# Reading a binder against an LC3-like surface

One histidine stands out on this target: it sits on a helix, the only histidine in the site, near an exposed strand and several lysines and arginines. The target is a microtubule-associated proteins 1A/1B light chain 3C-like protein from Batoidea, the rays; LC3 proteins are best known for their part in autophagy. The binder is a small protein of 81 residues, with three helices and one short strand.

Target sequence: MAVVHRGQAQRFKHRKPFAARKGESTLIRSKYPQKVPVIVERYPGEVYLSSLERTKYLVPQDVIMGHFNAIIRSRLALTSSQTIYLVVKNRSLTNMSVTIGEVDQEFKDSDGFLYISYASQEMFGAS

Starting binder sequence: SLISRLITFYYKAIEFLEKIKKELGGGSEERKRVEEAIKELREILEPLLRIDGPRINKLVIEYSDEELERMLEERREEERQ

Folding the sequences together gives this model.
Amino acid sequence: MAVVHRGQAQRFKHRKPFAARKGESTLIRSKYPQKVPVIVERYPGEVYLSSLERTKYLVPQDVIMGHFNAIIRSRLALTSSQTIYLVVKNRSLTNMSVTIGEVDQEFKDSDGFLYISYASQEMFGAS
Amino acid sequence: SLISRLITFYYKAIEFLEKIKKELGGGSEERKRVEEAIKELREILEPLLRIDGPRINKLVIEYSDEELERMLEERREEERQ
């Protein structure tokens, strides 16, 4: 068998070309107009938190980020002593009262998905 | 819902107190009181999130690349009904 590896499906943007991602988000948003299509992935370089089993989510627009944070914590089976930060465009979200719809409106990717990462350390958008 | 509104209110109160905390000198008595208030608000939030969590969890759809086509077919069937 050739040395070249067959598949490299890890991050959504890495495993699917832009046209496929845009087509998917457009169709999903058409079929679920009251939900936001969210890609949830571990922040690059994160070594303490595990990867999620599922990375694609449809979240009702009116869900606040505090609830979404609790959902992600539950999926990661975190203890009460473990803190996570939800990160959008390399900055941690600090206002947990904003809705997923408001975050989508401001930070939706050009491919039509909202990308949120999770990290064990707070991110400020600069190194 | 009323529980969802309460959760939002408590998070807004926490956000306001975090801003006040930043204006206070480290180690001041006022900063310690603000930190205690934030802690109390988070303790109130925890059971509220637990009570409302199952409702929200039920409305969130999680899917894989492989499940996408089935999910969309099921949606089309619902639209025909």

That histidine is His67. Structures and outcomes alike are computed, not measured: every effect below reflects how favorably a structure-predicting model rates the interface. Each round applies two swaps to the incumbent, the best design so far. Try answering each question before reading on.

## The paired strands and the top of helix 3

Round 1. What's the predicted binding outcome of Y63F with L72F?

Prediction: A reduction. The incumbent stays. The binder's Tyr63 lies in strand 1, pairing through its backbone with target Lys56. It also hydrogen-bonds to target Glu24 and touches Ile28, Lys56 and Leu58. Phe63 keeps the pairing but touches only Leu58. In helix 3, Phe72 adds Gly23 to Leu72's contact with target Leu27. Losing tyrosine's polar hydroxyl is a plausible cost, though the two swaps can't be separated.

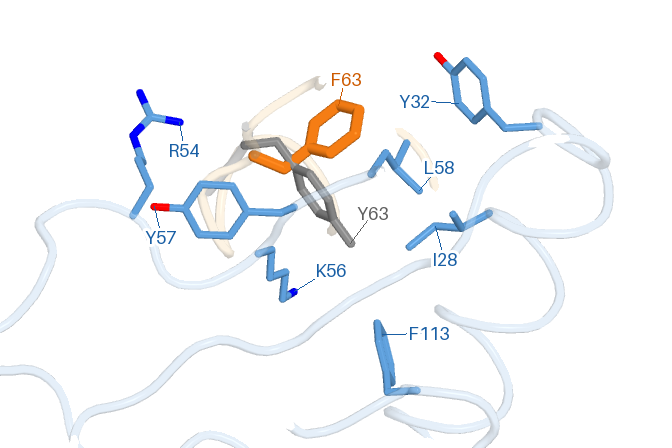
Close-up of Y63F, with the old side chain gray, the new one orange and target residues, including Ile28, Lys56 and Leu58, blue. Dashes in these pictures mark polar contacts in a single prediction; the discussion ignores those that don't recur across predictions.

Round 2. Would V60M with L68Y help or hurt the predicted interaction with the target?

Prediction: Neither, really. The incumbent stays. Position 60 is in the loop before strand 1, where valine touches target Val59; methionine adds Tyr57 and Ile71. In helix 3, Leu68 touches target Glu24 and Ile28, and Tyr68 adds Leu27. Meanwhile the binder's Asp52 loses its hydrogen bond to His67, and Leu59 leaves target Pro60. Perhaps the gains and losses cancel.

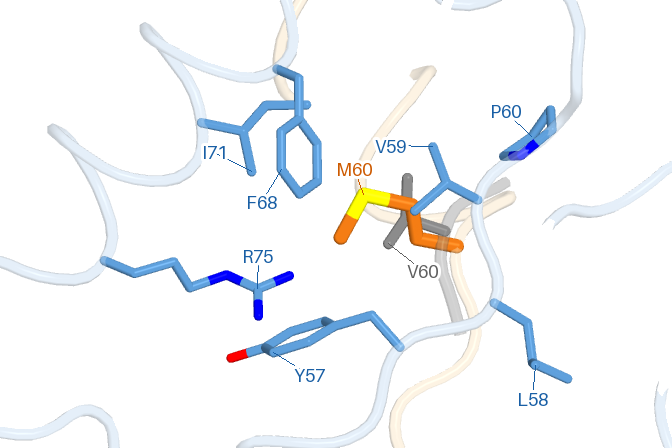
Close-up of V60M, with target residues Tyr57, Val59, Pro60 and Ile71 among those drawn.

## Helix 1 and the acids of helix 3

Round 3. Classify the Y11N and R75V variant as affinity-enhancing, affinity-reducing or neutral toward the target, as predicted.

Prediction: Affinity-reducing, by a large margin. The incumbent stays. In helix 1, the binder's Tyr11 spans target Ile64, Gly66, Met96 and Ser97; Asn11 reaches only Met96. In helix 3, the side chain of Arg75 hydrogen-bonds to the backbone of target Lys31 and also touches Tyr32; Val75 keeps only a contact with Lys31. Asparagine is smaller than tyrosine and has no aromatic ring, so lost coverage is a likely factor, but both positions lose contacts.

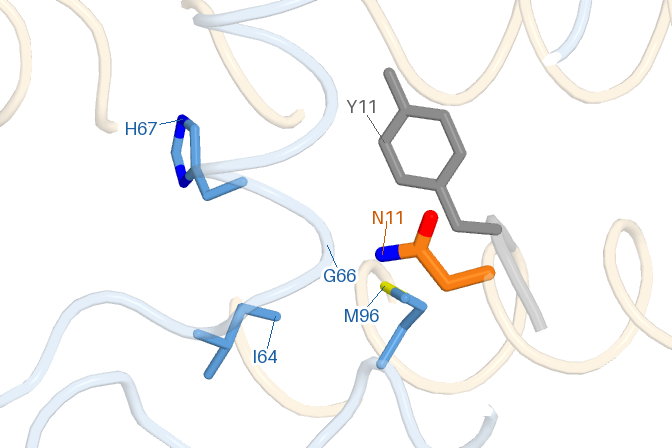
Close-up of Y11N, the old binder laid onto the new pose, with target residues Ile64, Gly66, His67 and Met96.

Round 4. I'd welcome your opinion on whether E67Y with E79F pushes the predicted affinity of the binder up or down.

Prediction: Down. The incumbent stays. Both glutamates sit in helix 3, Glu67 in a salt bridge with target Arg54 and Glu79 in one with target Lys31. Tyr67 merely grazes Lys31, and Phe79 finds no lasting contact. Each swap removes a negative charge facing a positive one, a likely cost for at least one of them; the round doesn't say which.

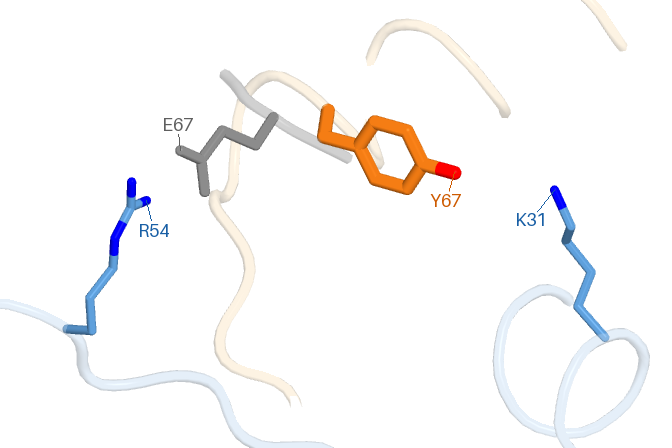
Close-up of E67Y, with target residues Lys31 and Arg54.

Round 5. Would Y11I with I61V tighten or loosen the predicted grip on the target?

Prediction: Loosen it, by a lot. The incumbent stays. Ile11 still touches target Ile64 and Gly66 but gives up Met96 and Ser97. In strand 1, Val61 keeps the backbone pairing with target Leu58, while Ile61's side-chain contacts with Tyr32, Lys35 and Leu58 disappear. The binder's Asp52 also lets go of His67. Isoleucine lacks tyrosine's aromatic ring, which may account for part of the drop.

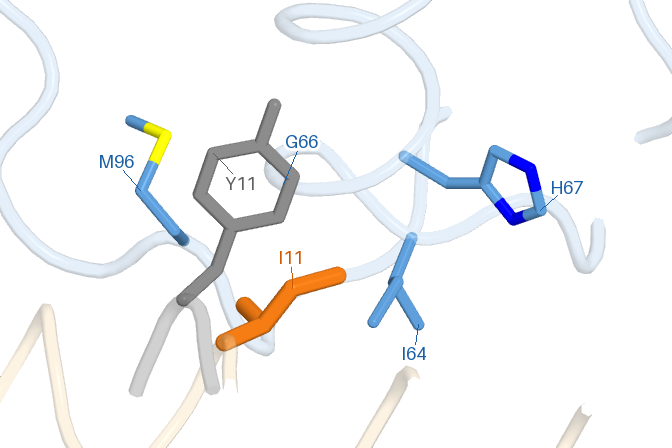
Close-up of Y11I, the old binder laid onto the new pose, with target residues Ile64, Gly66, His67 and Met96.

Round 6. Is E15R with D52S likely to strengthen binding, as predicted?

Prediction: No, it probably weakens it. The incumbent stays. Glu15, in helix 1, hydrogen-bonds to target Asn95; Arg15 turns instead to Thr94 and forms a salt bridge with target Glu122. In helix 2, Ser52 keeps Asp52's hydrogen bond to His67 but loses the closer packing. The binder's Tyr11 also leaves Ile64 and Ser97. The smaller, uncharged serine may suit His67 less well, but the new salt bridge evidently doesn't rescue the pair.

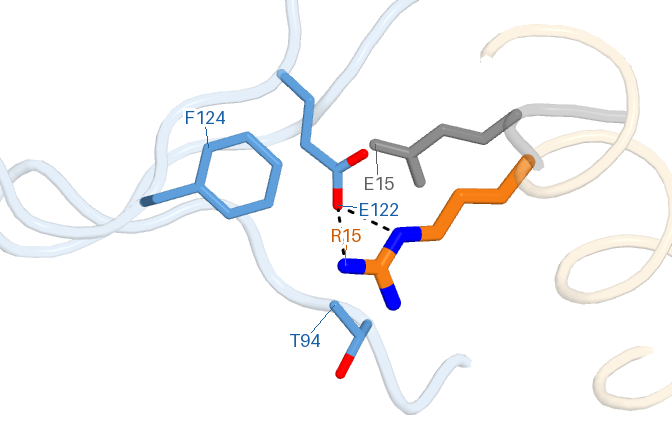
Close-up of E15R, the old binder laid onto the new pose, with target residues Thr94, Glu122 and Phe124.

Round 7. What's the predicted binding outcome of Y11I with E15S?

Prediction: A reduction. The incumbent stays. Ile11 now touches target Gly66 and Met96, without Ile64 or Ser97. The side chain of Ser15 trades Asn95 for hydrogen bonds to the backbone of target Thr94 and Met96. In helix 2, the binder's Leu49 and Asp52 both lose their packing on His67. As in round 5, the loss of the aromatic ring is a reasonable suspect, with serine's share unknown.

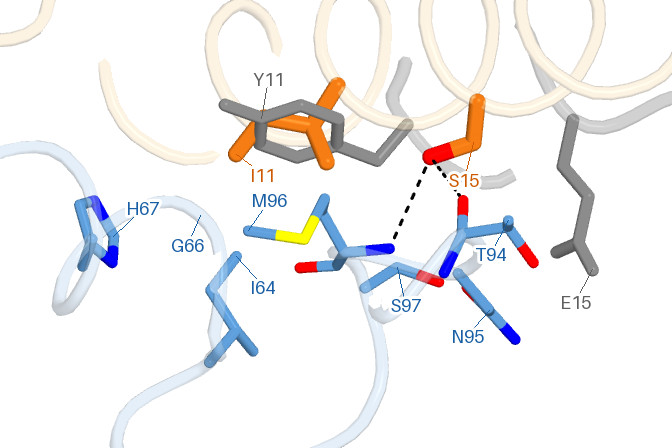
Close-up of Y11I and E15S, with target residues including Ile64, Gly66, Asn95 and Met96.

## Acids and oily side chains around strand 1

Round 8. Would D52E with E62D help or hurt the predicted interaction with the target?

Prediction: Neither, really. The incumbent stays. Glu52 still touches His67 but loses the hydrogen bond Asp52 makes. In strand 1, Glu62 has a salt bridge with target Arg75 and a backbone hydrogen bond to Arg54. Asp62 loses that backbone bond but forms salt bridges with both arginines. Both swaps exchange one acid for another, and the preserved negative charge probably explains the small effect.

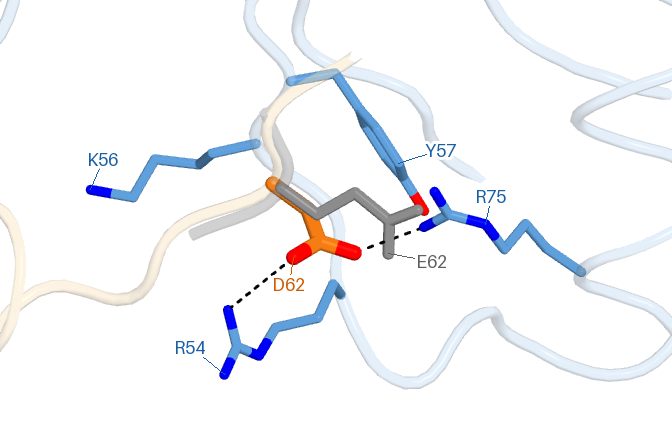
Close-up of E62D, with target residues Arg54, Lys56, Tyr57 and Arg75.

Round 9. Classify the E15T and I61V variant as affinity-enhancing, affinity-reducing or neutral toward the target, as predicted.

Prediction: Neutral. The incumbent stays. Thr15 keeps both the hydrogen bond and the contact with target Asn95. Val61 again keeps its backbone pairing with target Leu58 while losing the side-chain contacts with Tyr32, Lys35 and Leu58. Each swap preserves the general character of its position, polar at 15 and hydrophobic at 61, which may be enough here.

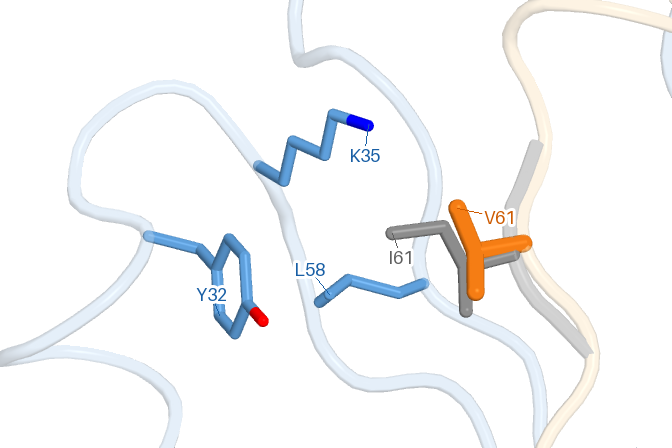
Close-up of I61V, with target residues Tyr32, Lys35 and Leu58.

Round 10. I'd welcome your opinion on whether D52N with E62L pushes the predicted affinity of the binder up or down.

Prediction: Down, and far down. The incumbent stays. Asn52 only brushes His67. Leu62 still touches target Arg54, Tyr57 and Arg75, but the salt bridge with Arg75 and the backbone bond to Arg54 are gone. The binder's Asn57 also loses its hydrogen bond to Arg75. Both swaps remove a negative charge, and at position 62 that charge faced arginines, so lost charge pairing is a likely contributor.

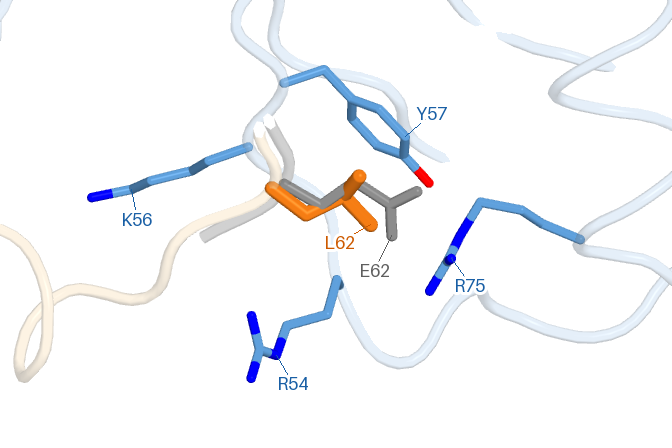
Close-up of E62L, with target residues Arg54, Lys56, Tyr57 and Arg75.

## Helix 3 along the lysines

Round 11. Would M71I with R75P tighten or loosen the predicted grip on the target?

Prediction: Neither, likely. The incumbent stays. Met71, in helix 3, touches target Tyr32; Ile71 replaces that with a backbone hydrogen bond to the same residue. Pro75 barely meets Lys31, giving up Arg75's hydrogen bond to its backbone. Nearby, the binder's Leu72 and Glu74 gain backbone hydrogen bonds to Lys31, and Arg76 touches it too. These gains may offset what Arg75 gave.

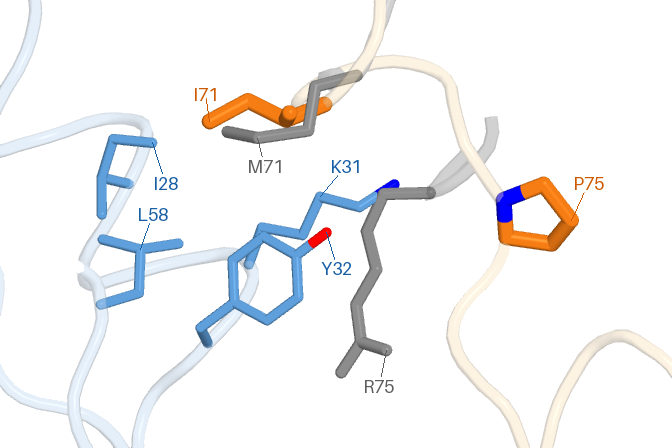
Close-up of M71I and R75P, with target residues Ile28, Lys31, Tyr32 and Leu58.

Round 12. Is E67D with M71D likely to strengthen binding, as predicted?

Prediction: No, it probably weakens it. The incumbent stays. Asp67 keeps the salt bridge with target Arg54, and Asp71 gains one with target Lys31 while losing Met71's contact with Tyr32. On charge alone, that looks favorable, so the contacts don't fully explain the result. One possibility is that a charged group suits the spot beside Tyr32 less than a hydrophobic one.

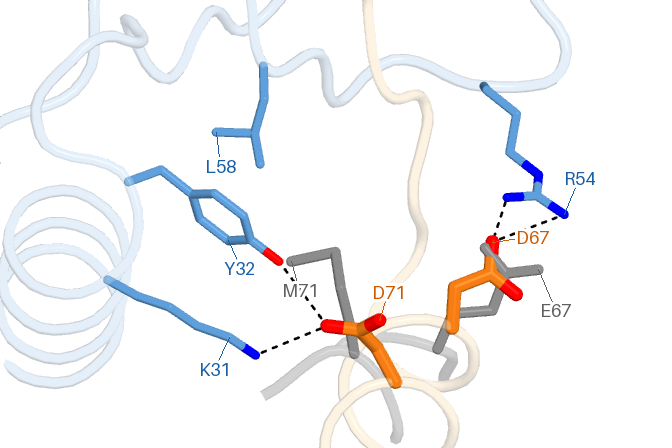
Close-up of M71D and E67D, with target residues Lys31, Tyr32, Arg54 and Leu58.

Round 13. What's the predicted binding outcome of N57A with L68E?

Prediction: An improvement. This design becomes the incumbent, and both swaps carry forward. At the end of helix 2, Ala57 gives up Asn57's hydrogen bond to target Arg75 and touches Ile71 instead. In helix 3, Glu68 replaces Leu68's contact with Ile28 by salt bridges with target Lys16 and Lys56, despite sitting close to the like-charged Glu24. A negative charge between two lysines is a sensible reason for the gain, though alanine may share in it.

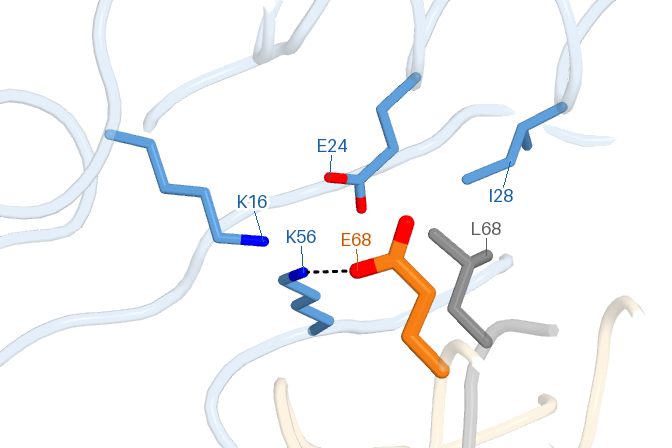
Close-up of L68E, with target residues Lys16, Glu24, Ile28 and Lys56.

## Strand 1 again, and the end of helix 2

Round 14. Would I61A with Y63R help or hurt the predicted interaction with the target?

Prediction: Hurt, badly. The incumbent from round 13 stays. Ala61 keeps the backbone pairing with target Leu58 but loses the side-chain contacts with Tyr32 and Leu58. Arg63 keeps the pairing with Lys56 and still touches Lys56 and Leu58. Elsewhere, the binder's Glu67 loses its salt bridge with Arg54. Alanine's small size and a positive charge placed beside a lysine are both plausible costs.

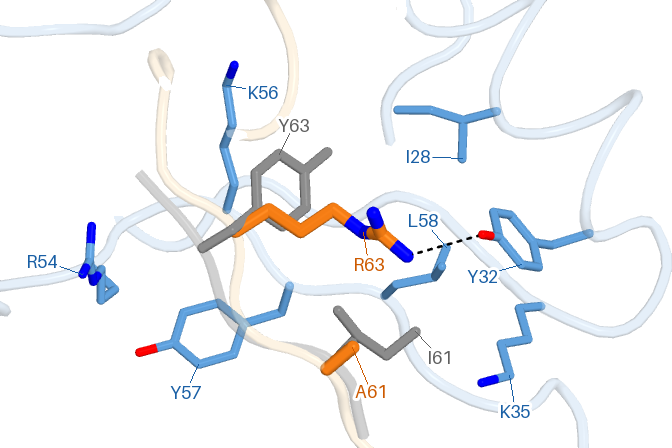
Close-up of Y63R and I61A, with target residues including Tyr32, Lys56 and Leu58.

Round 15. Classify the K12R and Y63F variant as affinity-enhancing, affinity-reducing or neutral toward the target, as predicted.

Prediction: Affinity-reducing. The incumbent stays. Arg12, in helix 1, touches target Ser97 just as Lys12 does, and Phe63 keeps every contact Tyr63 has in this incumbent. The local contacts therefore don't explain the drop. Farther along, the binder's Glu79 loses its salt bridge with target Lys31. The missing hydroxyl at position 63, as in round 1, remains a tentative explanation.

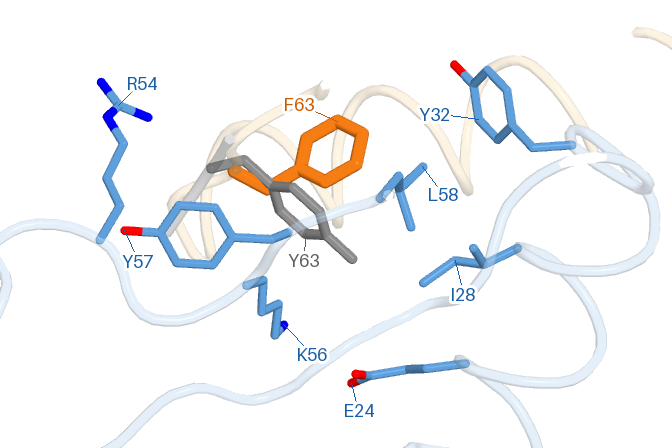
Close-up of Y63F, with target residues including Glu24, Lys56, Tyr57 and Leu58.

Round 16. I'd welcome your opinion on whether L59R with E79L pushes the predicted affinity of the binder up or down.

Prediction: Up. This design becomes the incumbent, and both swaps carry forward. Arg59, at the end of helix 2, keeps the backbone hydrogen bond to target Lys35 and the contact with Pro60, then adds a salt bridge with target Asp62. Leu79 gives up the salt bridge with Lys31 and only skims Leu27. The new pairing of opposite charges at position 59 is the likelier benefit, but it isn't isolated.

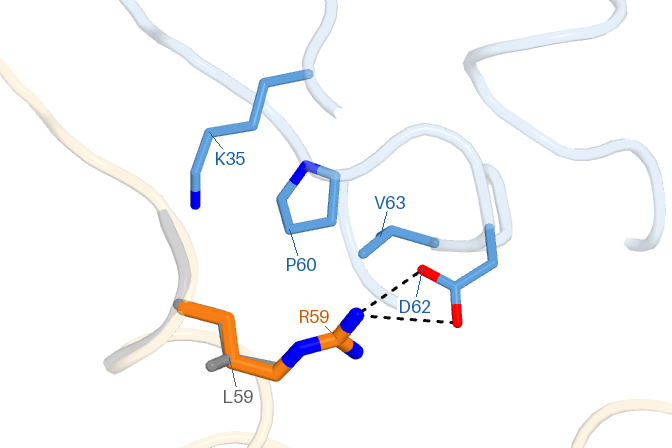
Close-up of L59R, with target residues Lys35, Pro60, Asp62 and Val63.

## Beside His67, and on the outer faces

Round 17. Would L49F with R76P tighten or loosen the predicted grip on the target?

Prediction: Loosen it, by a lot. The incumbent from round 16 stays. In helix 2, Phe49 touches target Gly66 and Ala70 as well as the His67 that Leu49 already meets. In helix 3, Pro76 loses Arg76's contact with target Leu27. The binder's Glu62 also loses its backbone bond to Arg54. Extra contacts at 49 plainly don't save the pair, and the contacts don't settle which swap does the damage.

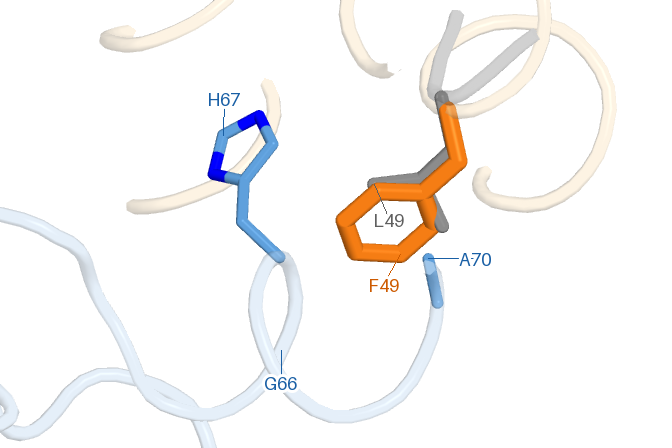
Close-up of L49F, with target residues Gly66, His67 and Ala70.

Round 18. Is E36R with E73K likely to strengthen binding, as predicted?

Prediction: No, probably neutral. The incumbent stays. Glu36 in helix 2 and Glu73 in helix 3 have no steady contact with the target, and neither do their replacements. Both swaps reverse a charge, but with no target partner nearby, little change is unsurprising.

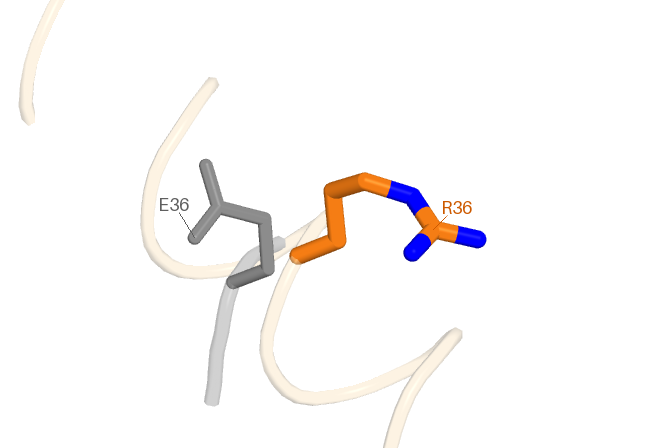
Close-up of E36R, where no target residue is close enough to be drawn.

The best design overall is therefore the one from round 16, carrying N57A, L68E, L59R and E79L. It is predicted to be far better than the start.

Final binder sequence: SLISRLITFYYKAIEFLEKIKKELGGGSEERKRVEEAIKELREILEPLLRIDGPRIAKRVIEYSDEEEERMLEERREELRQ

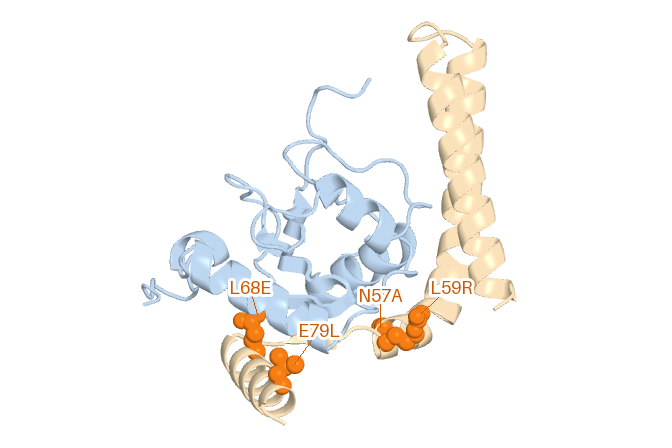
The whole final complex, with the target pale blue, the binder pale orange and the side chains that differ from the start shown as orange spheres.

## What this target wants from a binder

The predictions favor a tyrosine at position 11, lying across Ile64, Gly66, Met96 and Ser97: all three rounds that replace it decline. They also favor tyrosine at 63 in the strand paired with Lys56, since phenylalanine declines twice and arginine fares badly alongside I61A. Position 61 needs a hydrophobic side chain. Valine can be tolerated, while alanine appears only in a poor pair.

Around the basic residues, the predictions favor acids: at 62 facing Arg54 and Arg75, where aspartate also serves, and at 68 between Lys16 and Lys56. Glutamate at 67 pairs with Arg54 and is best left alone, although its swaps were never tested singly. Position 79 is less demanding, since losing its acid features in one gain and one decline. Near the acidic Asp62, an arginine at 59 looks favorable.

Beside His67, an acid at 52 and leucine at 49 are the safer choices, with some doubt about each. Avoid removing acids that face arginines, placing positive charge beside Lys56, or trusting added contacts alone. Every swap came with a partner, so these are leanings of a model, and whether any of these designs really binds remains unknown.